# Mutating a minibinder against a Mariniradius HD domain-containing protein

The binder covers a mixed surface on its target, an HD domain-containing protein from Mariniradius: a hydrophobic patch formed by helices, polar loops and several charged side chains. All structures and outcomes here are computed predictions, untested by experiment.

Target sequence: MKEFLNIKKEVLSKLESDLPSSLKYHDMSHIMDVYDVCNQYIDRLKLPEQEACELRIGALMHDIGFTQGNSNHEEVGAKMAEEILRKHNVGQHCIESVQGLILATKIPQSPTNELQKILCDADLDYLGRDDYPEISSKLFEELKISNVIQTEEEWKNIQVRFLKAHQFHTDFAKKNREPKKQYWLRMIENS

Starting binder, 64 residues: MEELKLSKEFDIDGKRYHVTLIREGDDKTIIIKVKNIDDDSDFKDMDNPSDELVDELYLGIVFS

Modelled complex:
């Protein structure tokens, strides 16, 4: 897609300018983490250029709805994606693909195609990584600021429930991320 | 006094839910209200949602 670099610049500029500072987890670092993981999948799977571009845009935009301060950020983000992509003369098929990617990240995740599975796994790749404690602590801080979670006991219990409920979707993550996710689950349960 | 009121909509297996999380006052009680909508804008409270459904929706709010 010829307009990718212009779209990327606009999206990152909006995120940097408009994401609330109270979002300690849903920040530029998270956006770039997900984007980088998606690039690893693109390279590993040799995705065709059009699909790779759609996945990259989906990764960059998946949390853009938080710039509107809305608890339905995936739906807001899908609408913003249509507006931005139409401004850059992106075709309707690609717009719908990117909207589907953004919507697929809503939990509980129910991806319906391979690109959606990749983005869903990239969004939660940290569950199966060594930096889980660092990244999860950012989410705990964000949830404390918003008063959704207040105590370490609440946080422990809901992490355990989420890790037990979560399932990776791609063959790569099932093989290469699930073992470390189970390690973290055991560590939290025994703490 | 009301310190938190969050609402989010979910689509699970073709059924739509409106979930409101409320944390109030000194009690710091979390109240989870679940409304089921199948085909219209009129939300109705679910009288007795299963523990499994409530848990799934709560995870969707926390880990969004």
């Amino acid at each position: 897609m010829k307009e990718f670099l212009n779209i990327k610049k606009e999206v990152l500029s909006k995120l940097e300018s408009d994401l609330p500072s109270s979002l300690k987890y849903h920040d530029m670092s998270h956006i770039m983490d997900v984007y980088d993981v998606c690039n690893q999948y693109i390279d590993r799977l040799k995705l065709p250029e059009q699909e790779a571009c759609e996945l990259r845009i989906g990764a960059l935009m998946h949390d853009i709805g938080f710039t509107q301060g809305n608890s339905n950020h995936e739906e807001v983000g899908a609408k913003m994606a249509e507006e931005i992509l139409r401004k850059h003369n992106v075709g309707q098929h690609c717009i719908e693909s990117v909207q589907g990617l953004i919507l697929a990240t809503k939990i509980p995740q129910s991806p319906t195609n391979e690109l959606q599975k990749i983005l869903c796994d990239a969004d939660l790749d940290y569950l199966g990584r060594d930096d889980y404690p660092e990244i999860s602590s950012k989410l705990f801080e964000e949830l404390k600021i918003s008063n959704v979670i207040q105590t370490e006991e609440e946080w422990k219990n809901i992490q355990v429930r989420f890790l037990k409920a979560h399932q990776f979707h791609t063959d790569f993550a099932k093989k290469n991320r699930e073992p470390k996710k189970q390690y973290w689950l055991r560590m939290i349960e025994n703490s | 006094m009301e310190e938190l009121k969050l609402s989010k909509e979910f689509d699970i297996d073709g059924k739509r839910y409106h979930v409101t999380l409320i944390r109030e006052g000194d009690d710091k009680t979390i109240i989870i209200k679940v409304k089921n909508i199948d085909d219209d804008s009129d939300f109705k409270d679910m009288d007795n949602p299963s523990d499994e459904l409530v848990d799934e929706l709560y995870l969707g709010i926390v880990f969004s």

The binder's first strand runs along target S71, N72 and K106, its second strand meets the target's N147–Q150 loop, and its helix covers target L139, L143, W155, I158 and F162. Below, residues belong to the binder unless identified as the target's.

## Trial 1: K15N/D27S

What is K15N/D27S likely to do to binding?

Prediction: Likely enhance it relative to the starting design. Two charged residues, on the second and third strands, become neutral and polar. Neither position has a steady target contact before or after, so contacts do not explain the gain. Both mutations are carried forward.

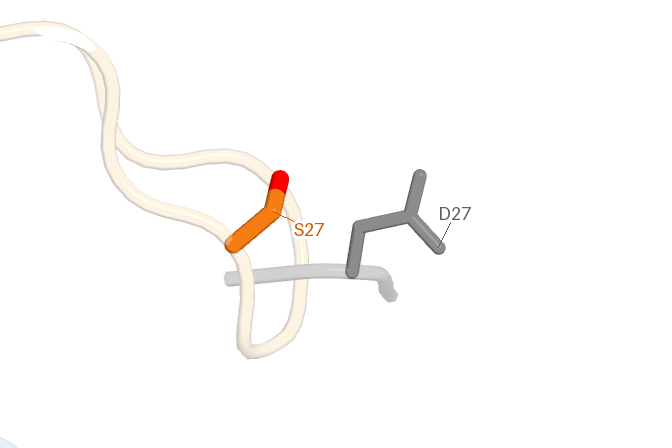
D27S, with the old binder overlaid on the new pose, the old side chain gray and the new one orange; target residues, blue in close-ups, are too distant to appear. Each close-up shows one of several predicted models, with close polar atoms joined by dashes; some don't hold up in repeat predictions, and the text doesn't count them.

## Trial 2: K28L/D55E

Would you keep the K28L/D55E variant or drop it?

Prediction: Keep it; modelled binding improves. On the helix, E55 retains the salt bridge to target R161 and also packs against it, perhaps because glutamate reaches farther. Position 28 has no steady contact either way, while E3 gains a hydrogen bond to target N147. Both mutations stay, their separate contributions unknown.

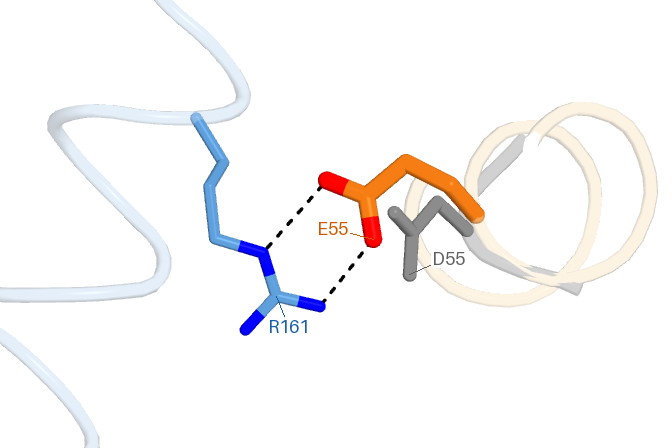
D55E beside target R161.

## Trial 3: K8S/Y58K

Is K8S/Y58K likely to strengthen binding?

Prediction: No, it probably weakens it. On the first strand, K8S trades a salt bridge to target E74 and packing on target K106 for a hydrogen bond to target N72. On the helix, lysine only grazes target I158, where tyrosine packed. Either loss could outweigh the new contacts made by L6 and S7.

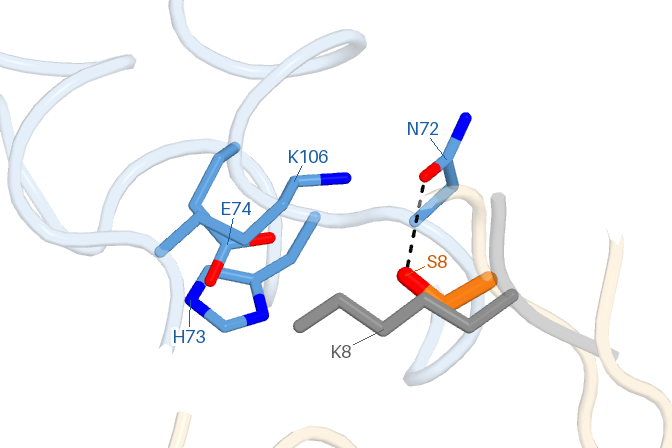
K8S with target N72, H73, E74 and K106.

## Trial 4: E3L/F10Y

What is E3L/F10Y likely to do to binding?

Prediction: Likely diminish it greatly. On the first strand, Y10 packs against target K106 and P108, which phenylalanine only brushed. However, L3 loses glutamate's hydrogen bond to target N147, and L4 loses its packing there. Those losses, or a poorly accommodated tyrosine hydroxyl, may be responsible.

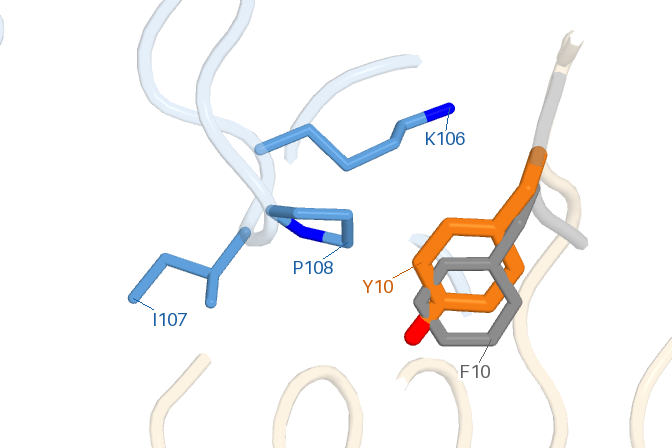
F10Y with target K106, I107 and P108.

## Trial 5: V62L/F63L

Would you keep the V62L/F63L variant or drop it?

Prediction: Drop it; binding is expected to suffer. F63 spans target L139, W155, I158 and F162, whereas leucine reaches only the last two. Position 62 shifts from target L143 to target V148 and I158, and L59 loses contact with the latter. Thinner coverage of the hydrophobic patch is a plausible cause.

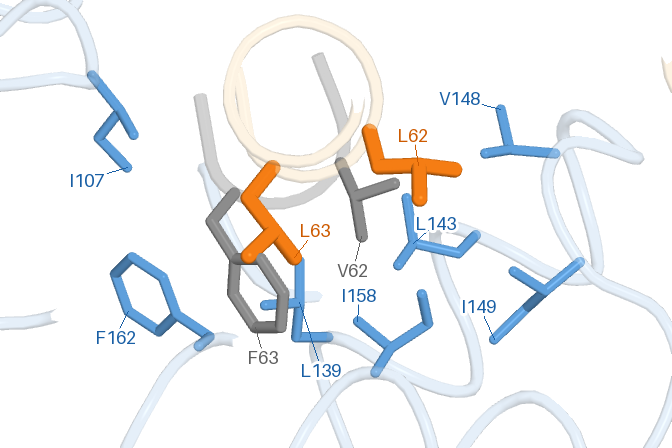
V62L/F63L among target I107, L139, L143, V148, I149, I158 and F162.

## Trial 6: E9S/R23Y

Is E9S/R23Y likely to strengthen binding?

Prediction: No, it probably weakens it. From the second strand, R23 hydrogen-bonds to target Q150 and the backbone of target N147 and V148, and forms a salt bridge with target E154. Tyrosine merely rests against target V148. S9 preserves the backbone bonds to target N72 and K106, making arginine's lost network the likelier cause.

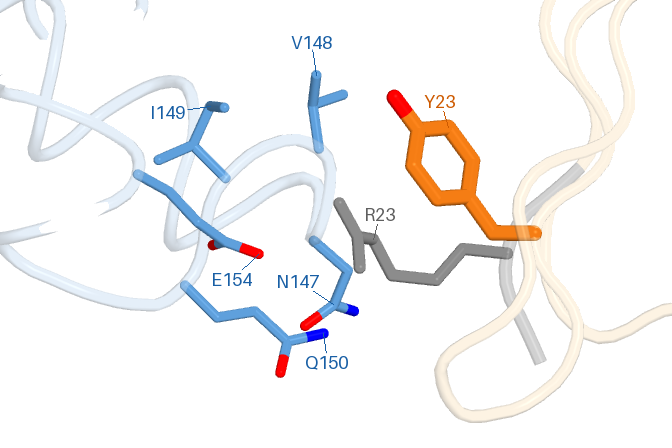
R23Y with target N147–Q150 and E154.

## Trial 7: K8R/R23D

What is K8R/R23D likely to do to binding?

Prediction: Likely diminish it sharply. R8 keeps the salt bridge to target E74 and adds a hydrogen bond to target H73. The short D23 holds only target N147, and its negative charge cannot pair with target E154. L4 also loses its packing on that loop, so the damage probably centres there.

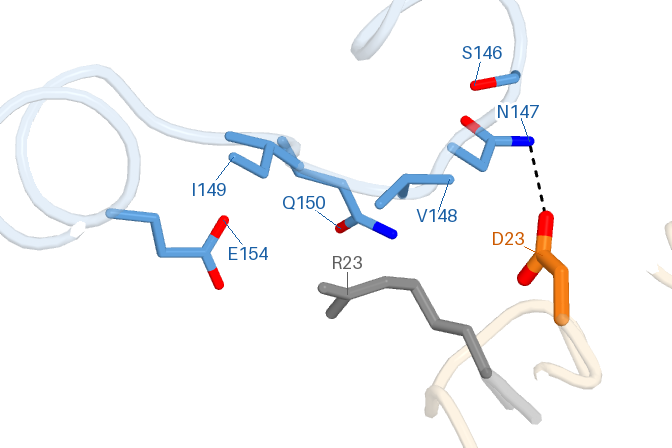
R23D with target S146–Q150 and E154.

## Trial 8: F10M/L59I

Would you keep the F10M/L59I variant or drop it?

Prediction: Drop it; computed binding suffers. M10 packs against target P108, and I59 retains leucine's contacts with target I158, R161 and F162. Elsewhere, packing disappears between K8 and target K106, and between E56 and target P108. Isoleucine's branching may suit the helix less well, but the mutated residues' contacts offer no clear explanation.

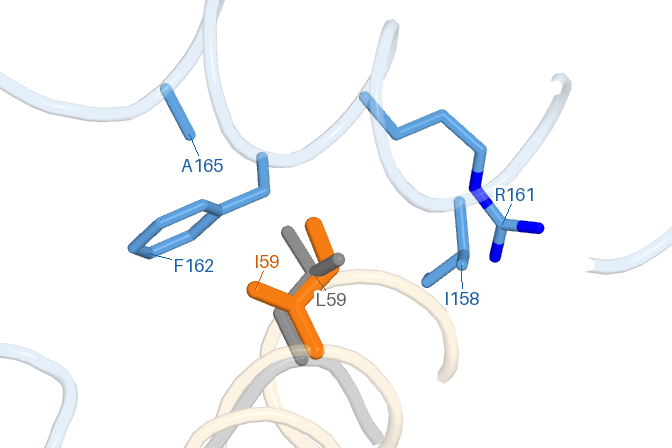
L59I with target I158, R161, F162 and A165.

## Trial 9: R23F/S64G

Is R23F/S64G likely to strengthen binding?

Prediction: No, it probably weakens it considerably. The terminal G64 keeps serine's backbone hydrogen bond to target H26. F23 leans on target V148, but its nonpolar ring cannot supply arginine's hydrogen bonds or salt bridge. L4 and G25 also lose contacts with this loop, again suggesting that position 23 matters.

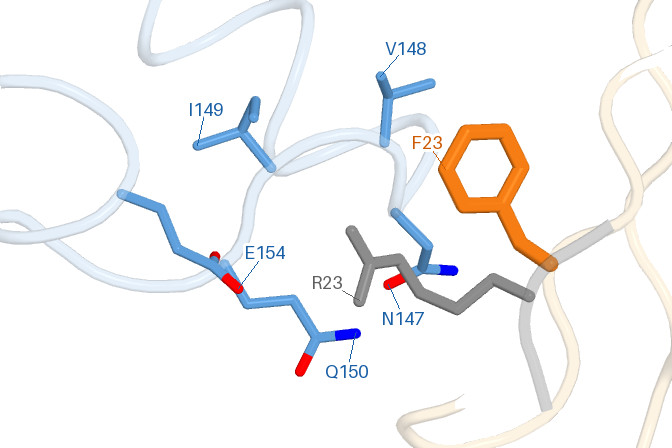
R23F with target N147–Q150 and E154.

## Trial 10: E9D/N36K

What is E9D/N36K likely to do to binding?

Prediction: Likely enhance it. D9 retains both backbone bonds and adds a hydrogen bond and packing with target N72, so the shorter side chain may fit better. It remains near the like-charged target E75, which gains a salt bridge from R16. Position 36, on the third strand, has no steady contact either way but could contribute indirectly. Both mutations are carried forward.

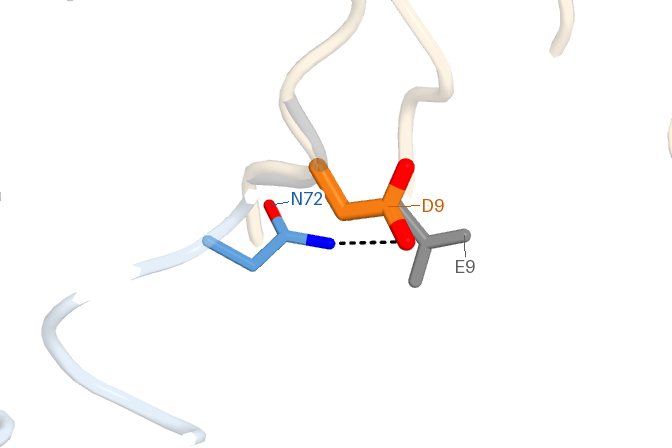
E9D beside target N72.

## Trial 11: F10W/G25Q

Would you keep the F10W/G25Q variant or drop it?

Prediction: Drop it; modelled binding suffers badly. W10 gains packing on target K106 and a hydrogen bond to the backbone of target I107, but I12 loses target P108. Positions 23 and 25 both lose hydrogen bonds to target Q150. Tryptophan may crowd its neighbours, or the binder's loop may need glycine's flexibility.

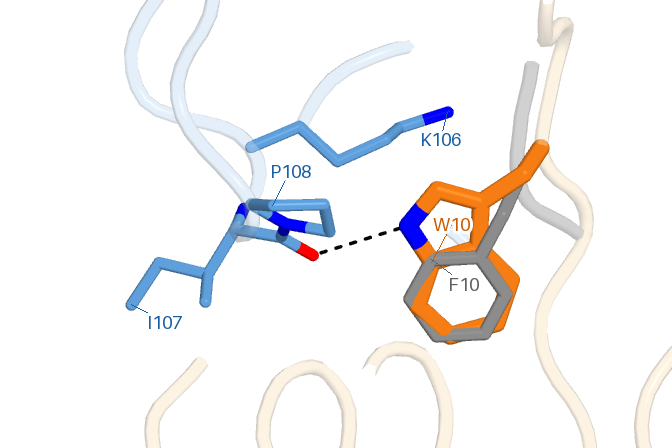
F10W with target K106, I107 and P108.

## Trial 12: G25L/G60I

Is G25L/G60I likely to strengthen binding?

Prediction: No, it probably weakens it severely. G25 bonded to target Q150 through its backbone, and G60 on the helix just reached target I107. The variant cannot be placed reliably on the target, so its contacts are unknown. Bulky side chains may distort the loop or obstruct the helix's approach.

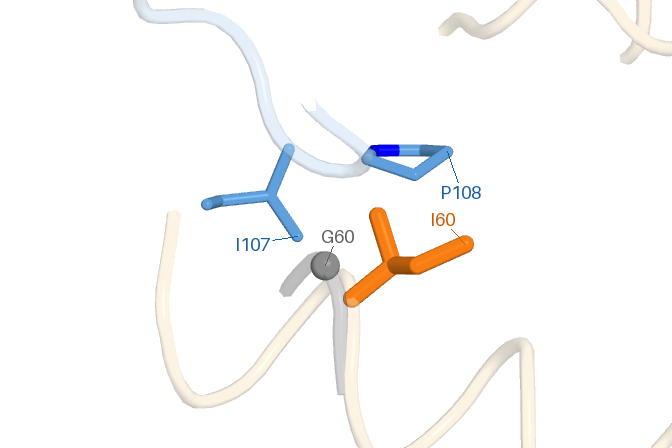
G60I with target I107 and P108.

## Trial 13: L4E/E55P

What is L4E/E55P likely to do to binding?

Prediction: Likely diminish it greatly. On the first strand, the charged E4 still touches target N147 but loses leucine's hydrophobic contact with target V148. P55 packs against target R161 without a salt bridge, and proline may disrupt the helix. D9 also loses its side-chain hydrogen bond to target N72.

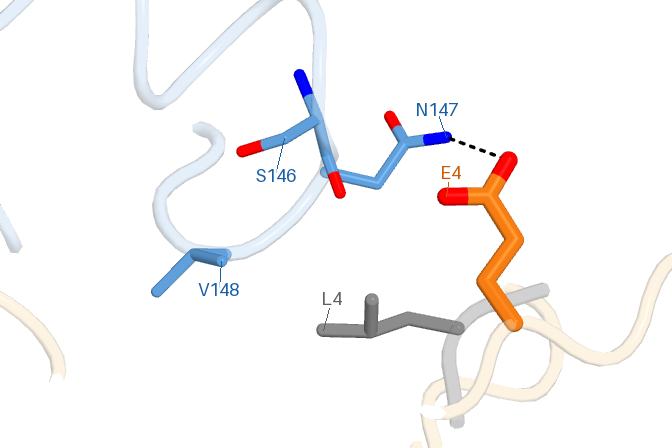
L4E with target S146, N147 and V148.

## Trial 14: E2A/E3G

Would you keep the E2A/E3G variant or drop it?

Prediction: Either way; predicted binding hardly shifts. In the best design so far, both glutamates only skim target N147. A2 gains a backbone hydrogen bond to it while G3 stays marginal, suggesting these side chains contribute little. The mutations are not carried forward.

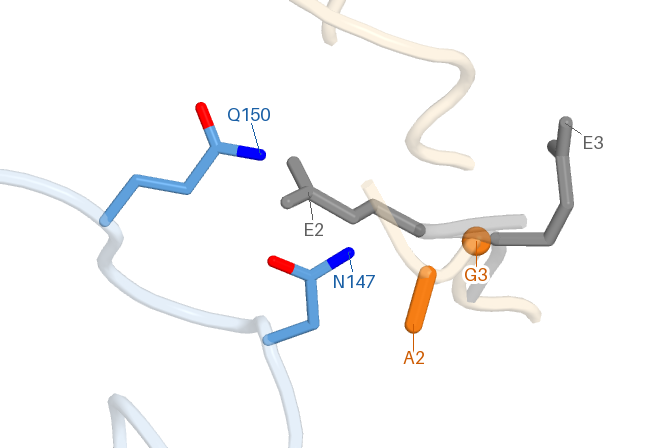
E2A/E3G with target N147 and Q150.

## Trial 15: L6F/R23K

Is L6F/R23K likely to strengthen binding?

Prediction: No, it is probably neutral. K23 keeps the salt bridge to target E154, although arginine's hydrogen bonds and G25's bond to target Q150 disappear. On the first strand, F6 packs against target S71, whereas leucine grazed target V148. Positive charge may suffice at 23, or F6 may offset a loss. The best design so far stands.

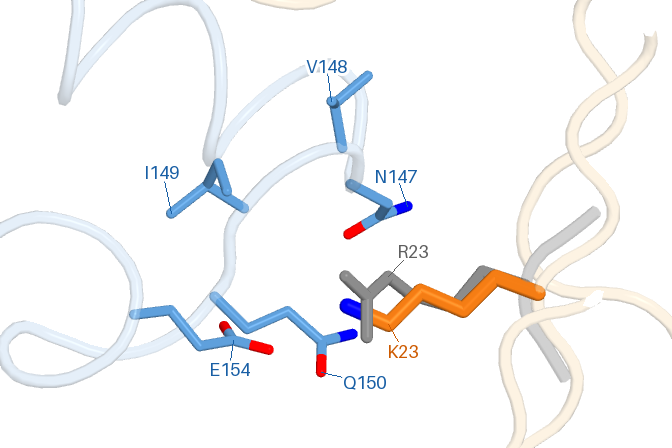
R23K with target N147–Q150 and E154.

## Trial 16: E2K/I12L

What is E2K/I12L likely to do to binding?

Prediction: Likely nothing much. L12 rests on target P108 as isoleucine did. K2 adds hydrogen bonds to target N147 and the backbone of target K144 and I145, but bonds from a presumably mobile chain end may be worth little. Neither mutation is retained.

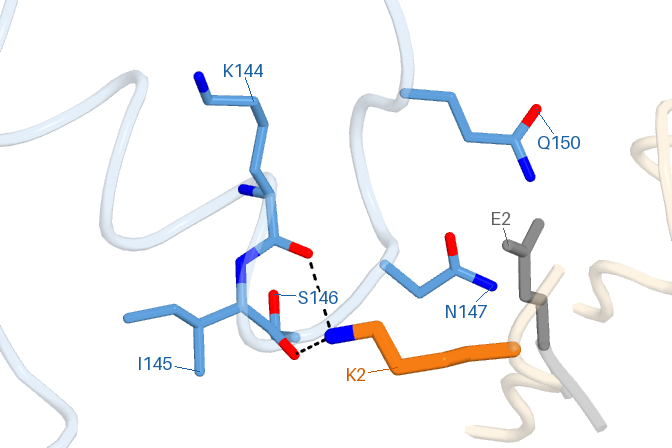
E2K with target K144–N147 and Q150.

## The design with K15N/D27S/K28L/D55E/E9D/N36K

The best design overall comes from trial 10 and is predicted to bind far better than the start, with a confidently modelled interface.

Final sequence: MEELKLSKDFDIDGNRYHVTLIREGDSLTIIIKVKKIDDDSDFKDMDNPSDELVEELYLGIVFS

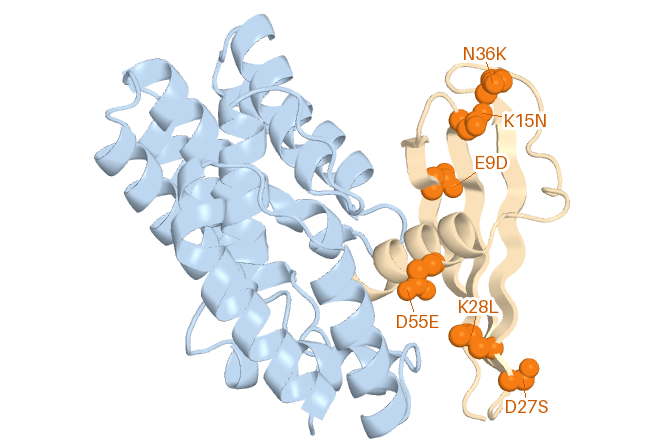
The final complex, with the target pale blue, the binder pale orange and side chains that differ from the start as orange spheres.

## What this target wants

Because the mutations come in pairs, preferences at single positions are inferences. On the helix, the predictions favor hydrophobic Y58, L59, V62 and an aromatic F63 over the target's nonpolar patch, with glutamate at 55 facing target R161.

At the target's N147–Q150 loop, they favor a hydrophobic L4 and a positive residue at 23 that reaches target E154. Along the first strand, they favor backbone hydrogen bonds, a positive residue at 8 for target E74, aspartate at 9 for target N72, and an aliphatic residue at 12 against target P108.

They argue against aromatic or acidic residues at 23, bulk at G25 or G60, proline in the helix and replacing F10, although each appears only alongside another mutation. Extra contacts at positions 2 and 10 bring no predicted gain in these pairings, so preserving the hydrophobic patch and the surrounding charge pairs comes first.